# Reading a nanobody interface through its mutants

The target is a bacterial protein containing an outer membrane beta-barrel domain. Its binding site consists mostly of loops and neighbouring strands, where aromatic side chains mix with charged ones.

Target sequence: MYRKILFASLFLTTSFSYGQSGQFFDAPFGGGIGYVPAWYIPNINPVNDQLKQIGMAELSTSGFYSSGIAGYLYIGFVKNLRVGGMGYGGSKSTSETVNNINREVVYSLGGGGVTVEYTLPFIKDIGISVGTVIGAGNLEIDVYRSSGEFSWAGTWEELSDPNFNSNSYNQKLMNSYWMFTPTINLDYPVYRFVSLRLGAGYQITFADDWTANNDQSVSGIPSDLNSNSFFIQSGIFIGFFSF

The binder is a 126-residue nanobody with three binding loops, CDR1, CDR2 and CDR3.

Starting sequence: QVQLVESGGGLVQPGGSLRLSCVASGFTTILDYLLYMGWFRQAPGKEREGLSRILLASSWYTSYSDSVKGRFTISRDNAKNTVYLQMNSLKPEDTAVYYCAREPLFAPYAGEFAYWGQGTQVTVSS

In silico complex, binder last:
Amino acid sequence: MYRKILFASLFLTTSFSYGQSGQFFDAPFGGGIGYVPAWYIPNINPVNDQLKQIGMAELSTSGFYSSGIAGYLYIGFVKNLRVGGMGYGGSKSTSETVNNINREVVYSLGGGGVTVEYTLPFIKDIGISVGTVIGAGNLEIDVYRSSGEFSWAGTWEELSDPNFNSNSYNQKLMNSYWMFTPTINLDYPVYRFVSLRLGAGYQITFADDWTANNDQSVSGIPSDLNSNSFFIQSGIFIGFFSF
Amino acid sequence: QVQLVESGGGLVQPGGSLRLSCVASGFTTILDYLLYMGWFRQAPGKEREGLSRILLASSWYTSYSDSVKGRFTISRDNAKNTVYLQMNSLKPEDTAVYYCAREPLFAPYAGEFAYWGQGTQVTVSS
Repeated sequence: MYRKILFASLFLTTSFSYGQSGQFFDAPFGGGIGYVPAWYIPNINPVNDQLKQIGMAELSTSGFYSSGIAGYLYIGFVKNLRVGGMGYGGSKSTSETVNNINREVVYSLGGGGVTVEYTLPFIKDIGISVGTVIGAGNLEIDVYRSSGEFSWAGTWEELSDPNFNSNSYNQKLMNSYWMFTPTINLDYPVYRFVSLRLGAGYQITFADDWTANNDQSVSGIPSDLNSNSFFIQSGIFIGFFSF
Repeated sequence: QVQLVESGGGLVQPGGSLRLSCVASGFTTILDYLLYMGWFRQAPGKEREGLSRILLASSWYTSYSDSVKGRFTISRDNAKNTVYLQMNSLKPEDTAVYYCAREPLFAPYAGEFAYWGQGTQVTVSS
């Protein structure tokens, strides 16, 4: 099957070959920083089970967009090794208004860390790198219910009321985690100063207990609610690149 | 304009040594030092053969072809804009015109040498 069809047609004129246009297989060097948008596909079903029970539209299980930034630099005295950092974040929401009652649930995932990658040798003109991100992040679930109109003056008036009884409800559930994220990245230098990326990974998380609002404990969190996620990513990097 | 001038060629007996020099001029930016310079040779009736290359910014990045590994050594002196090729244990099959070359700054990929010197003759015979 034509696996090269997964790349954009703009790159069809550049042949991927195992071999050389010269006699040398040099270690890669250089680095840069880039914008790395991604598509994350976490297990959202524990949240959707709750949405279904309360009659709200479910969040899509096909994933969501994330913005990201990454940078790396090859380490000169350890050939093929590159080290850097990355950060990303994205969210997905569902909301509805029925009988003047607004309800919204927002699912937010974000993280970042140090990247350590090894670029496969004996491949010229492109970089194929395997590695990992080691870092930390947060999963946040925000739930809102409100009725009536909002005003600037009313917001501060409501906060000042010692007998605060509101039809509004706002809960922020947060889970902090460590992450260890194996990755594979293909980097293609368009020319020396610009490189394009296509990659994938699987975020593996190790989390503490859930907290609500003012760091209060939350009980009854489903055991399968975590921040593990497959993702695919693309990127554009500015720097100086030699593969 | 990038200009490369080789020197140091000549006649030598088998087993002997020569040191080639390549003086480079026309560098316009600091980024020129993030480019490879290299040595090539071409014997009569044969294709040009790459021998060695070195990154100007760091001698940690050097490469040699199998035909010369262990016998030839590439080095550079950035203060003089010069790249050297020390050739030891020379053999009759090393007889060729030797060329210095440099990568262009705006090439789409590394390893594409675009600037070439005029060449210097090396002859190994008894």

Residues are numbered sequentially along each chain, not by an antibody scheme. All structures and outcomes here are computed predictions, not measurements. Each mutant is made from, and compared with, the best design so far, called the incumbent.

## L34H and A110V

Q: Would you expect L34H with A110V to loosen this binder's hold on the target?

A: Yes, the predicted hold loosens, and the starting design remains the incumbent. Binder Leu34, in CDR1, rests against target Phe240, while Ala110, in CDR3, only grazes target Arg192 and Ser242. The mutant cannot be placed reliably, so its contacts are unknown. Polar histidine may suit the phenyl ring less well than leucine does, but either substitution could be responsible.

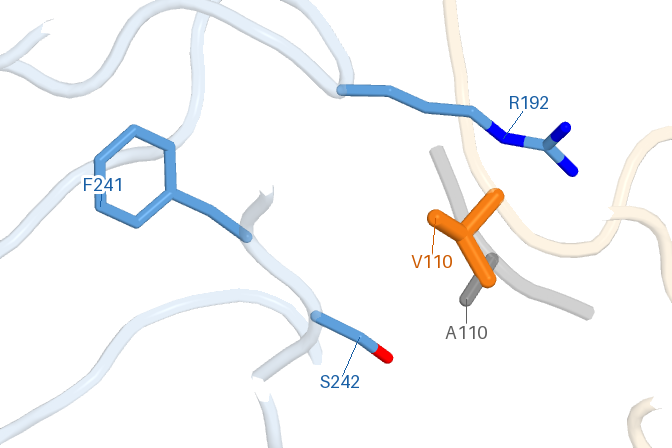
A110V near target Arg192, Phe241 and Ser242, with the old side chain gray, the new one orange and target residues blue. Each close-up shows one of several predicted models, with close polar atoms joined by dashes; some don't hold up in repeat predictions, and the text doesn't count them.

## P104S and P108R

Q: Good or bad for binding: P104S with P108R?

A: Good, by prediction, and both CDR3 substitutions carry forward. Binder Pro108 only brushes target Val190 and Tyr191, whereas Arg108 packs against Val190, plausibly using the hydrocarbon stretch of its long side chain. Binder Pro104 grazes target Arg192, and Ser104 makes no lasting contact. Removing two prolines may also let the loop settle differently, so the credit stays with the pair.

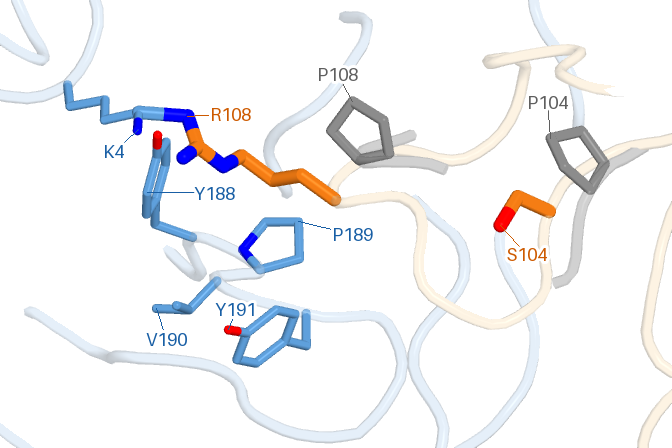
P108R and P104S, shown with target Tyr188, Pro189, Val190 and Tyr191.

## L34F

Q: Could L34F boost the binder's affinity for the target?

A: No, it likely reduces binding in the model, and the incumbent stays. Binder Leu34 now lies against both Phe29 and Phe240 of the target. Another aromatic ring might seem a natural partner, yet the mutant has no trustworthy placement. Phenylalanine may be too bulky or rigid for this space.

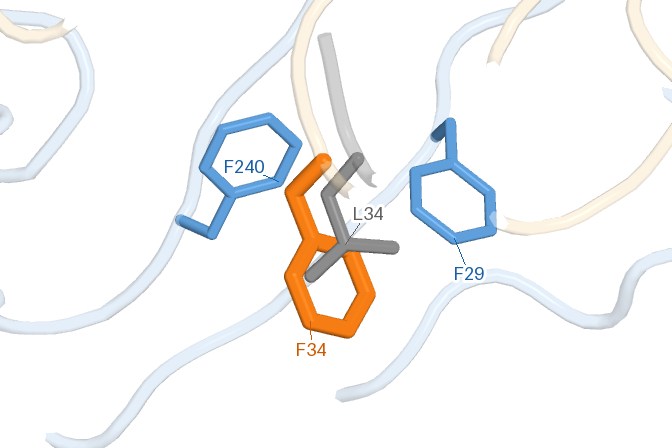
L34F beside target Phe29 and Phe240.

## L35E and R53F

Q: Does the L35E and R53F mutant bind the target more tightly than the incumbent?

A: No; predicted binding is far weaker, and both are dropped. Binder Arg53, in CDR2, leans on target Phe24 and forms a salt bridge with Asp26, which phenylalanine cannot do. Binder Leu35, in CDR1, only skims target Arg192 and Phe240. The mutant's placement is uncertain. Losing the charge pair is a plausible cause, though the new glutamate may also hurt.

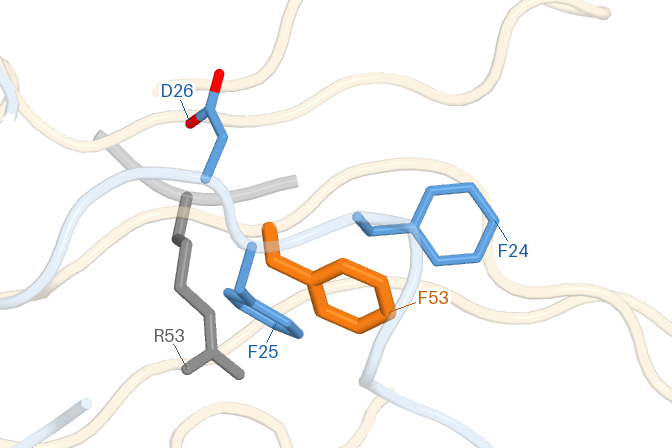
R53F beside target Phe24, Phe25 and Asp26.

## L35F and Y36W

Q: Can you tell me whether L35F with Y36W improves or worsens binding?

A: The pair greatly worsens predicted binding and is discarded. In CDR1, binder Tyr36 sits against target Asp26, while its neighbour Leu35 hardly reaches the target. No dependable complex emerges for the mutant. Enlarging two adjacent side chains may crowd the interface or distort the loop.

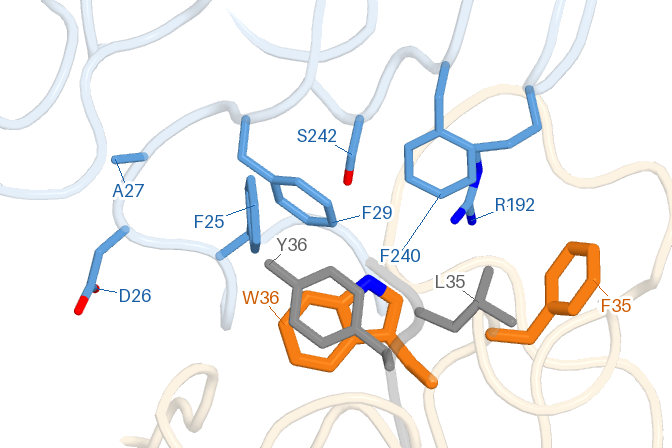
Y36W and L35F, shown with target Asp26, Phe29, Arg192 and Phe240.

## Y109R

Q: Can the Y109R mutant out-bind the incumbent?

A: No, the prediction is roughly a tie, so the incumbent stays. Binder Tyr109, in CDR3, packs against target Asp125. Arginine keeps that contact and adds a salt bridge to the same residue, with no clear benefit. Perhaps the cost of stripping water from the charges offsets their attraction.

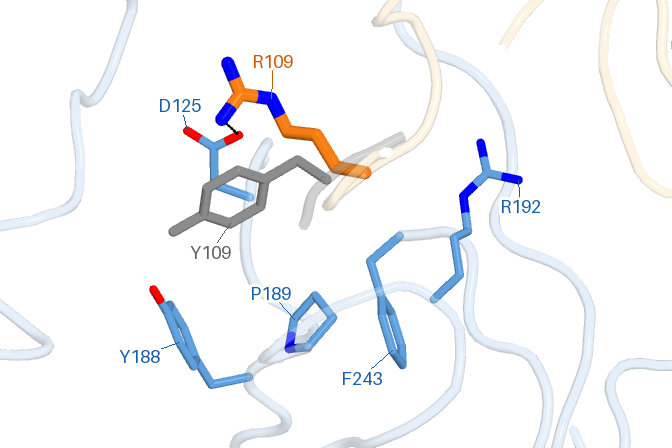
Y109R, shown with target Asp125, Tyr188 and Arg192.

## L31M and R53M

Q: Would you expect L31M with R53M to loosen the binder's hold?

A: Yes, the modelled hold loosens, and neither is kept. Binder Leu31, in CDR1, rests on target Phe193, and binder Arg53 pairs with target Asp26. Methionine preserves the greasy character of leucine and much of the length of arginine, but it has no charge. That again points to the salt bridge, although the mutant's position is unresolved and L31M may contribute.

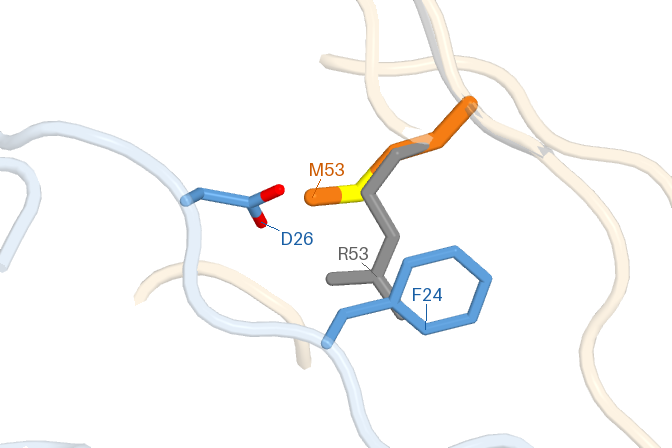
R53M near target Phe24 and Asp26, with the mutant laid onto the earlier design's pose.

## W60D

Q: Is W60D good or bad for binding?

A: Good, according to the prediction, and this mutant becomes the incumbent. Binder Trp60, in CDR2, makes only glancing contact with target Gly76, Phe77 and Lys79. Asp60 has a backbone hydrogen bond with Lys79, and neighbouring binder Tyr61 now packs against that lysine too. A small acidic residue may suit this positively charged spot better than a large, underused ring.

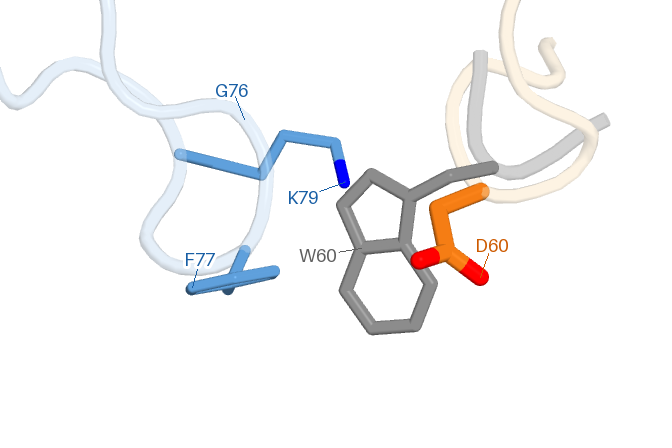
W60D beside target Gly76, Phe77 and Lys79.

## L34Q

Q: Could L34Q strengthen binding to the target?

A: No, it is expected to reduce binding sharply, so leucine stays. Binder Leu34 touches target Phe29 and Phe240, whereas Gln34 retains only Phe240. A polar amide is probably a poor match for these greasy rings. Together with L34F, this suggests that both shape and hydrophobicity matter here.

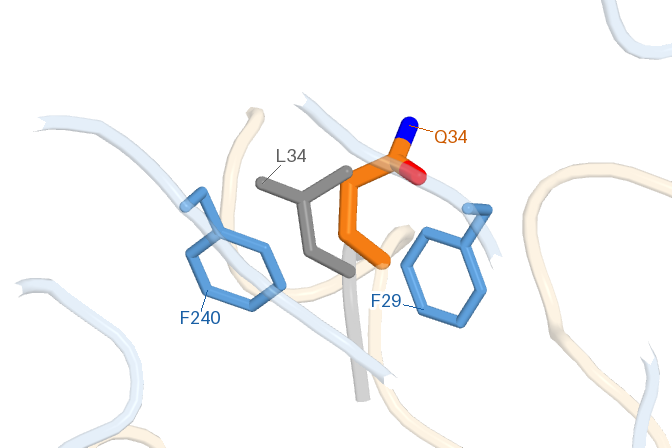
L34Q beside target Phe29 and Phe240.

## Y61A and A107V

Q: Does the mutant carrying Y61A and A107V bind more tightly than the incumbent?

A: No; computed binding is much weaker, and the pair is set aside. Binder Tyr61, in CDR2, spans target Ala27, Phe29, Gly76 and Lys79, while Ala107, in CDR3, lightly touches target Tyr191 and Arg192. The mutant has no reliable arrangement on the target. Alanine presumably leaves a gap where the ring sits, though valine could also disturb CDR3.

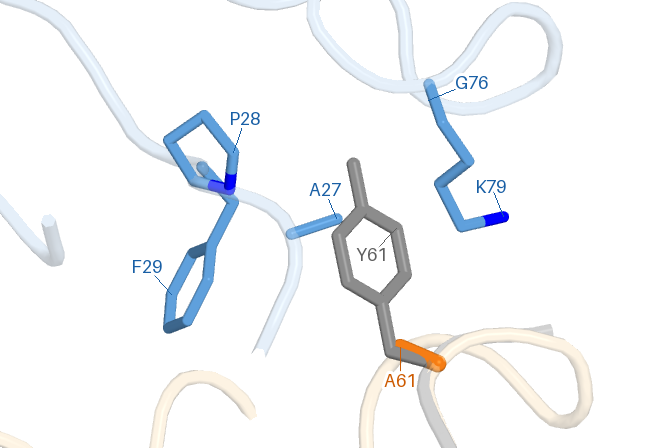
Y61A near target Ala27, Phe29, Gly76 and Lys79, with the mutant laid onto the earlier design's pose.

## Y36K and R53Y

Q: Do Y36K and R53Y together improve or worsen binding?

A: They worsen predicted binding by a wide margin, and the incumbent stands. Binder Tyr36 contacts target Asp26 and Phe29. Binder Arg53 lies on target Phe24 and bridges to Asp26, although it is near the like charge of target Lys124. The substitutions move a positive charge from position 53 to 36, and the complex becomes uncertain. Charge and ring may each need their particular place.

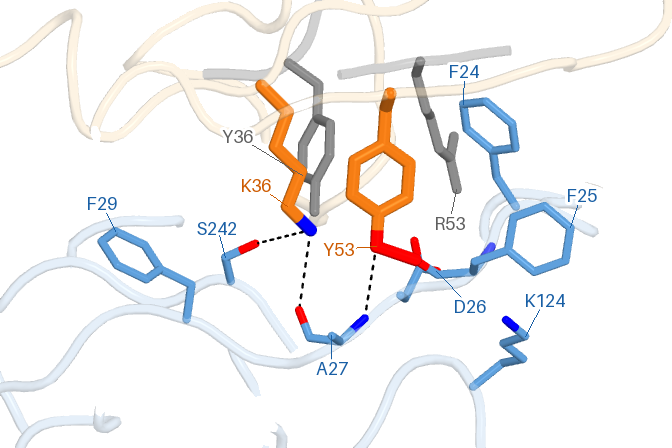
R53Y and Y36K, shown with target Phe24, Asp26, Phe29 and Lys124.

## Y109T

Q: Can the Y109T mutant out-bind the incumbent?

A: Yes, in the model it can, and it takes over. Like Tyr109, binder Thr109 packs against target Asp125, but it adds a hydrogen bond to that residue and a backbone hydrogen bond with target Arg192. Since arginine only ties with tyrosine here, the advantage may come from a short side chain that holds its hydroxyl near the backbone and lets CDR3 sit snugly.

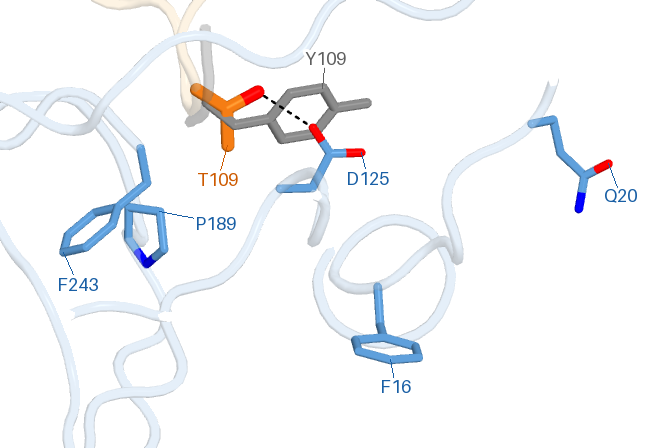
Y109T, shown with target Asp125, Pro189 and Phe243.

## R108V

Q: Would you expect R108V to loosen the hold on the target?

A: Yes, it is predicted to loosen, so arginine stays. Binder Arg108 now hydrogen-bonds to the backbones of target Asp125 and Pro189 and packs against Asp125, Tyr188 and Val190. Val108 merely brushes target Val190 and Tyr191. Elsewhere, binder Ala107 loses its backbone hydrogen bond with target Arg192, and binder Thr109 lets go of target Asp125. Arginine's reach and hydrogen bonds appear to anchor this stretch of CDR3.

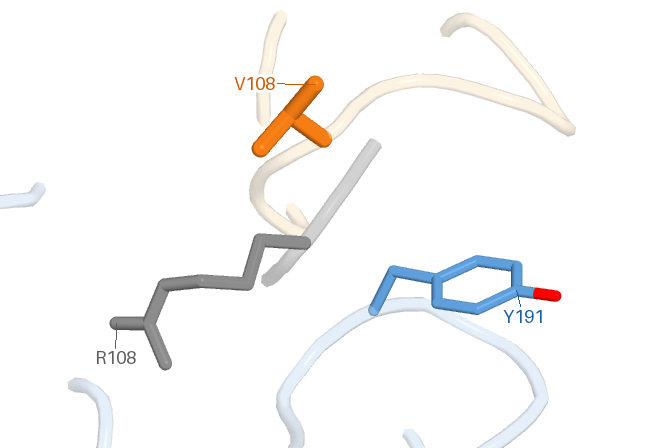
R108V near target Tyr191, with the old binder laid onto the new pose.

## S58N

Q: Good or bad for binding: S58N?

A: Neither; predicted binding is about level, and serine is retained. Binder Ser58, in CDR2, has no consistent contact with the target, and Asn58 just reaches target Gly76. Exchanging small polar residues at the rim probably leaves little to gain or lose.

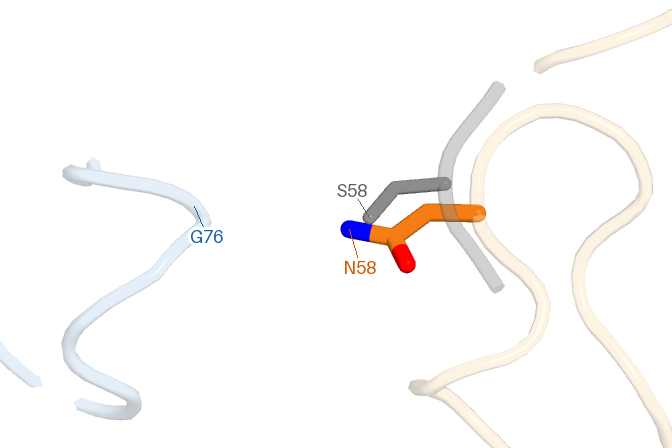
S58N beside target Gly76.

## R108Q and A110Y

Q: Could R108Q with A110Y boost affinity for the target?

A: No, predicted binding falls steeply, and neither is adopted. Binder Gln108 keeps none of arginine's steady contacts. Binder Tyr110 does much more than alanine, packing against target Pro189, Tyr191 and Arg192 and hydrogen-bonding to the backbone of Phe243.

The binder also shifts. Its Leu105 meets target Phe240, and its Gly111 gains a backbone hydrogen bond with target Ser21. Meanwhile, binder Leu31, Tyr61 and Ala107 lose their respective interactions with target Phe193, Lys79 and Arg192. The new contacts apparently fail to repay the losses.

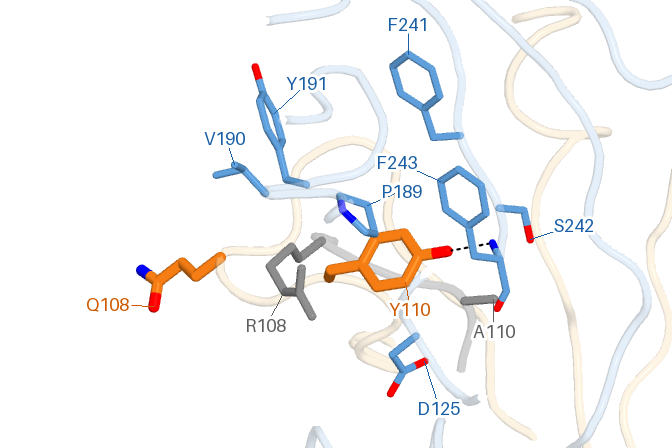
A110Y and R108Q near target Asp125, Pro189, Tyr191 and Phe243, with the old binder laid onto the new pose.

## Y61V

Q: Does the Y61V mutant bind more tightly than the incumbent?

A: No; modelled binding is far weaker, and tyrosine stays. Binder Tyr61 links target Ala27 and Phe29 with Gly76 and Lys79, and with valine the binder cannot be positioned with confidence. This lone substitution shows that the position matters in its own right. Valine is hydrophobic but probably too small to cover the same surface.

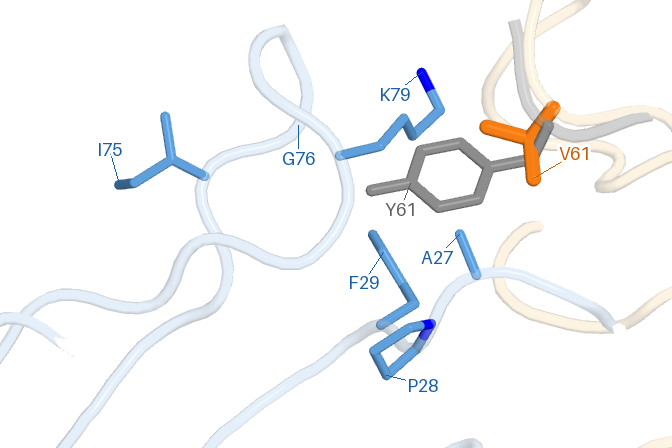
Y61V near target Ala27, Phe29, Gly76 and Lys79, with the mutant laid onto the earlier design's pose.

## The resulting design

The best design is the Y109T mutant, which also carries W60D, P104S and P108R. It is predicted to bind far better than the start, with moderate confidence in its modelled interface.

Final sequence: QVQLVESGGGLVQPGGSLRLSCVASGFTTILDYLLYMGWFRQAPGKEREGLSRILLASSDYTSYSDSVKGRFTISRDNAKNTVYLQMNSLKPEDTAVYYCARESLFARTAGEFAYWGQGTQVTVSS

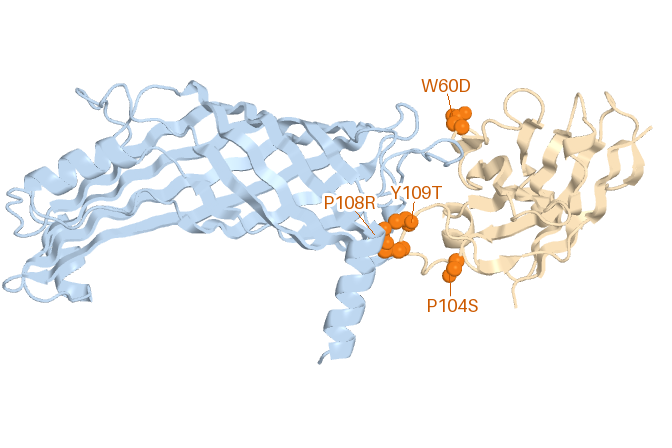
The whole final complex, with the target pale blue, the binder pale orange and side chains that differ from the start as orange spheres.

## What this target wants from a binder

In CDR1, the predictions favor a medium-sized aliphatic residue, Leu34, against target Phe29 and Phe240. In CDR2, they favor the broad ring of Tyr61, with aspartate over tryptophan at position 60, near target Lys79. Binder Tyr36 and positively charged Arg53 look worth keeping around target Asp26, though that evidence comes only from paired substitutions.

In CDR3, the predictions favor long, hydrogen-bonding Arg108 beside short, polar Thr109, both engaging target Asp125. Binder Glu103 pairs with target Arg192, and binder Leu31 and Phe106 cover target Phe193, but no mutant tests these three individually.

The substitutions to avoid, by prediction, are those that make position 34 polar or bulky, shrink Tyr61, or replace Arg108 or, less certainly, Arg53. An added contact is no guarantee of improvement, especially when established ones are lost along the way.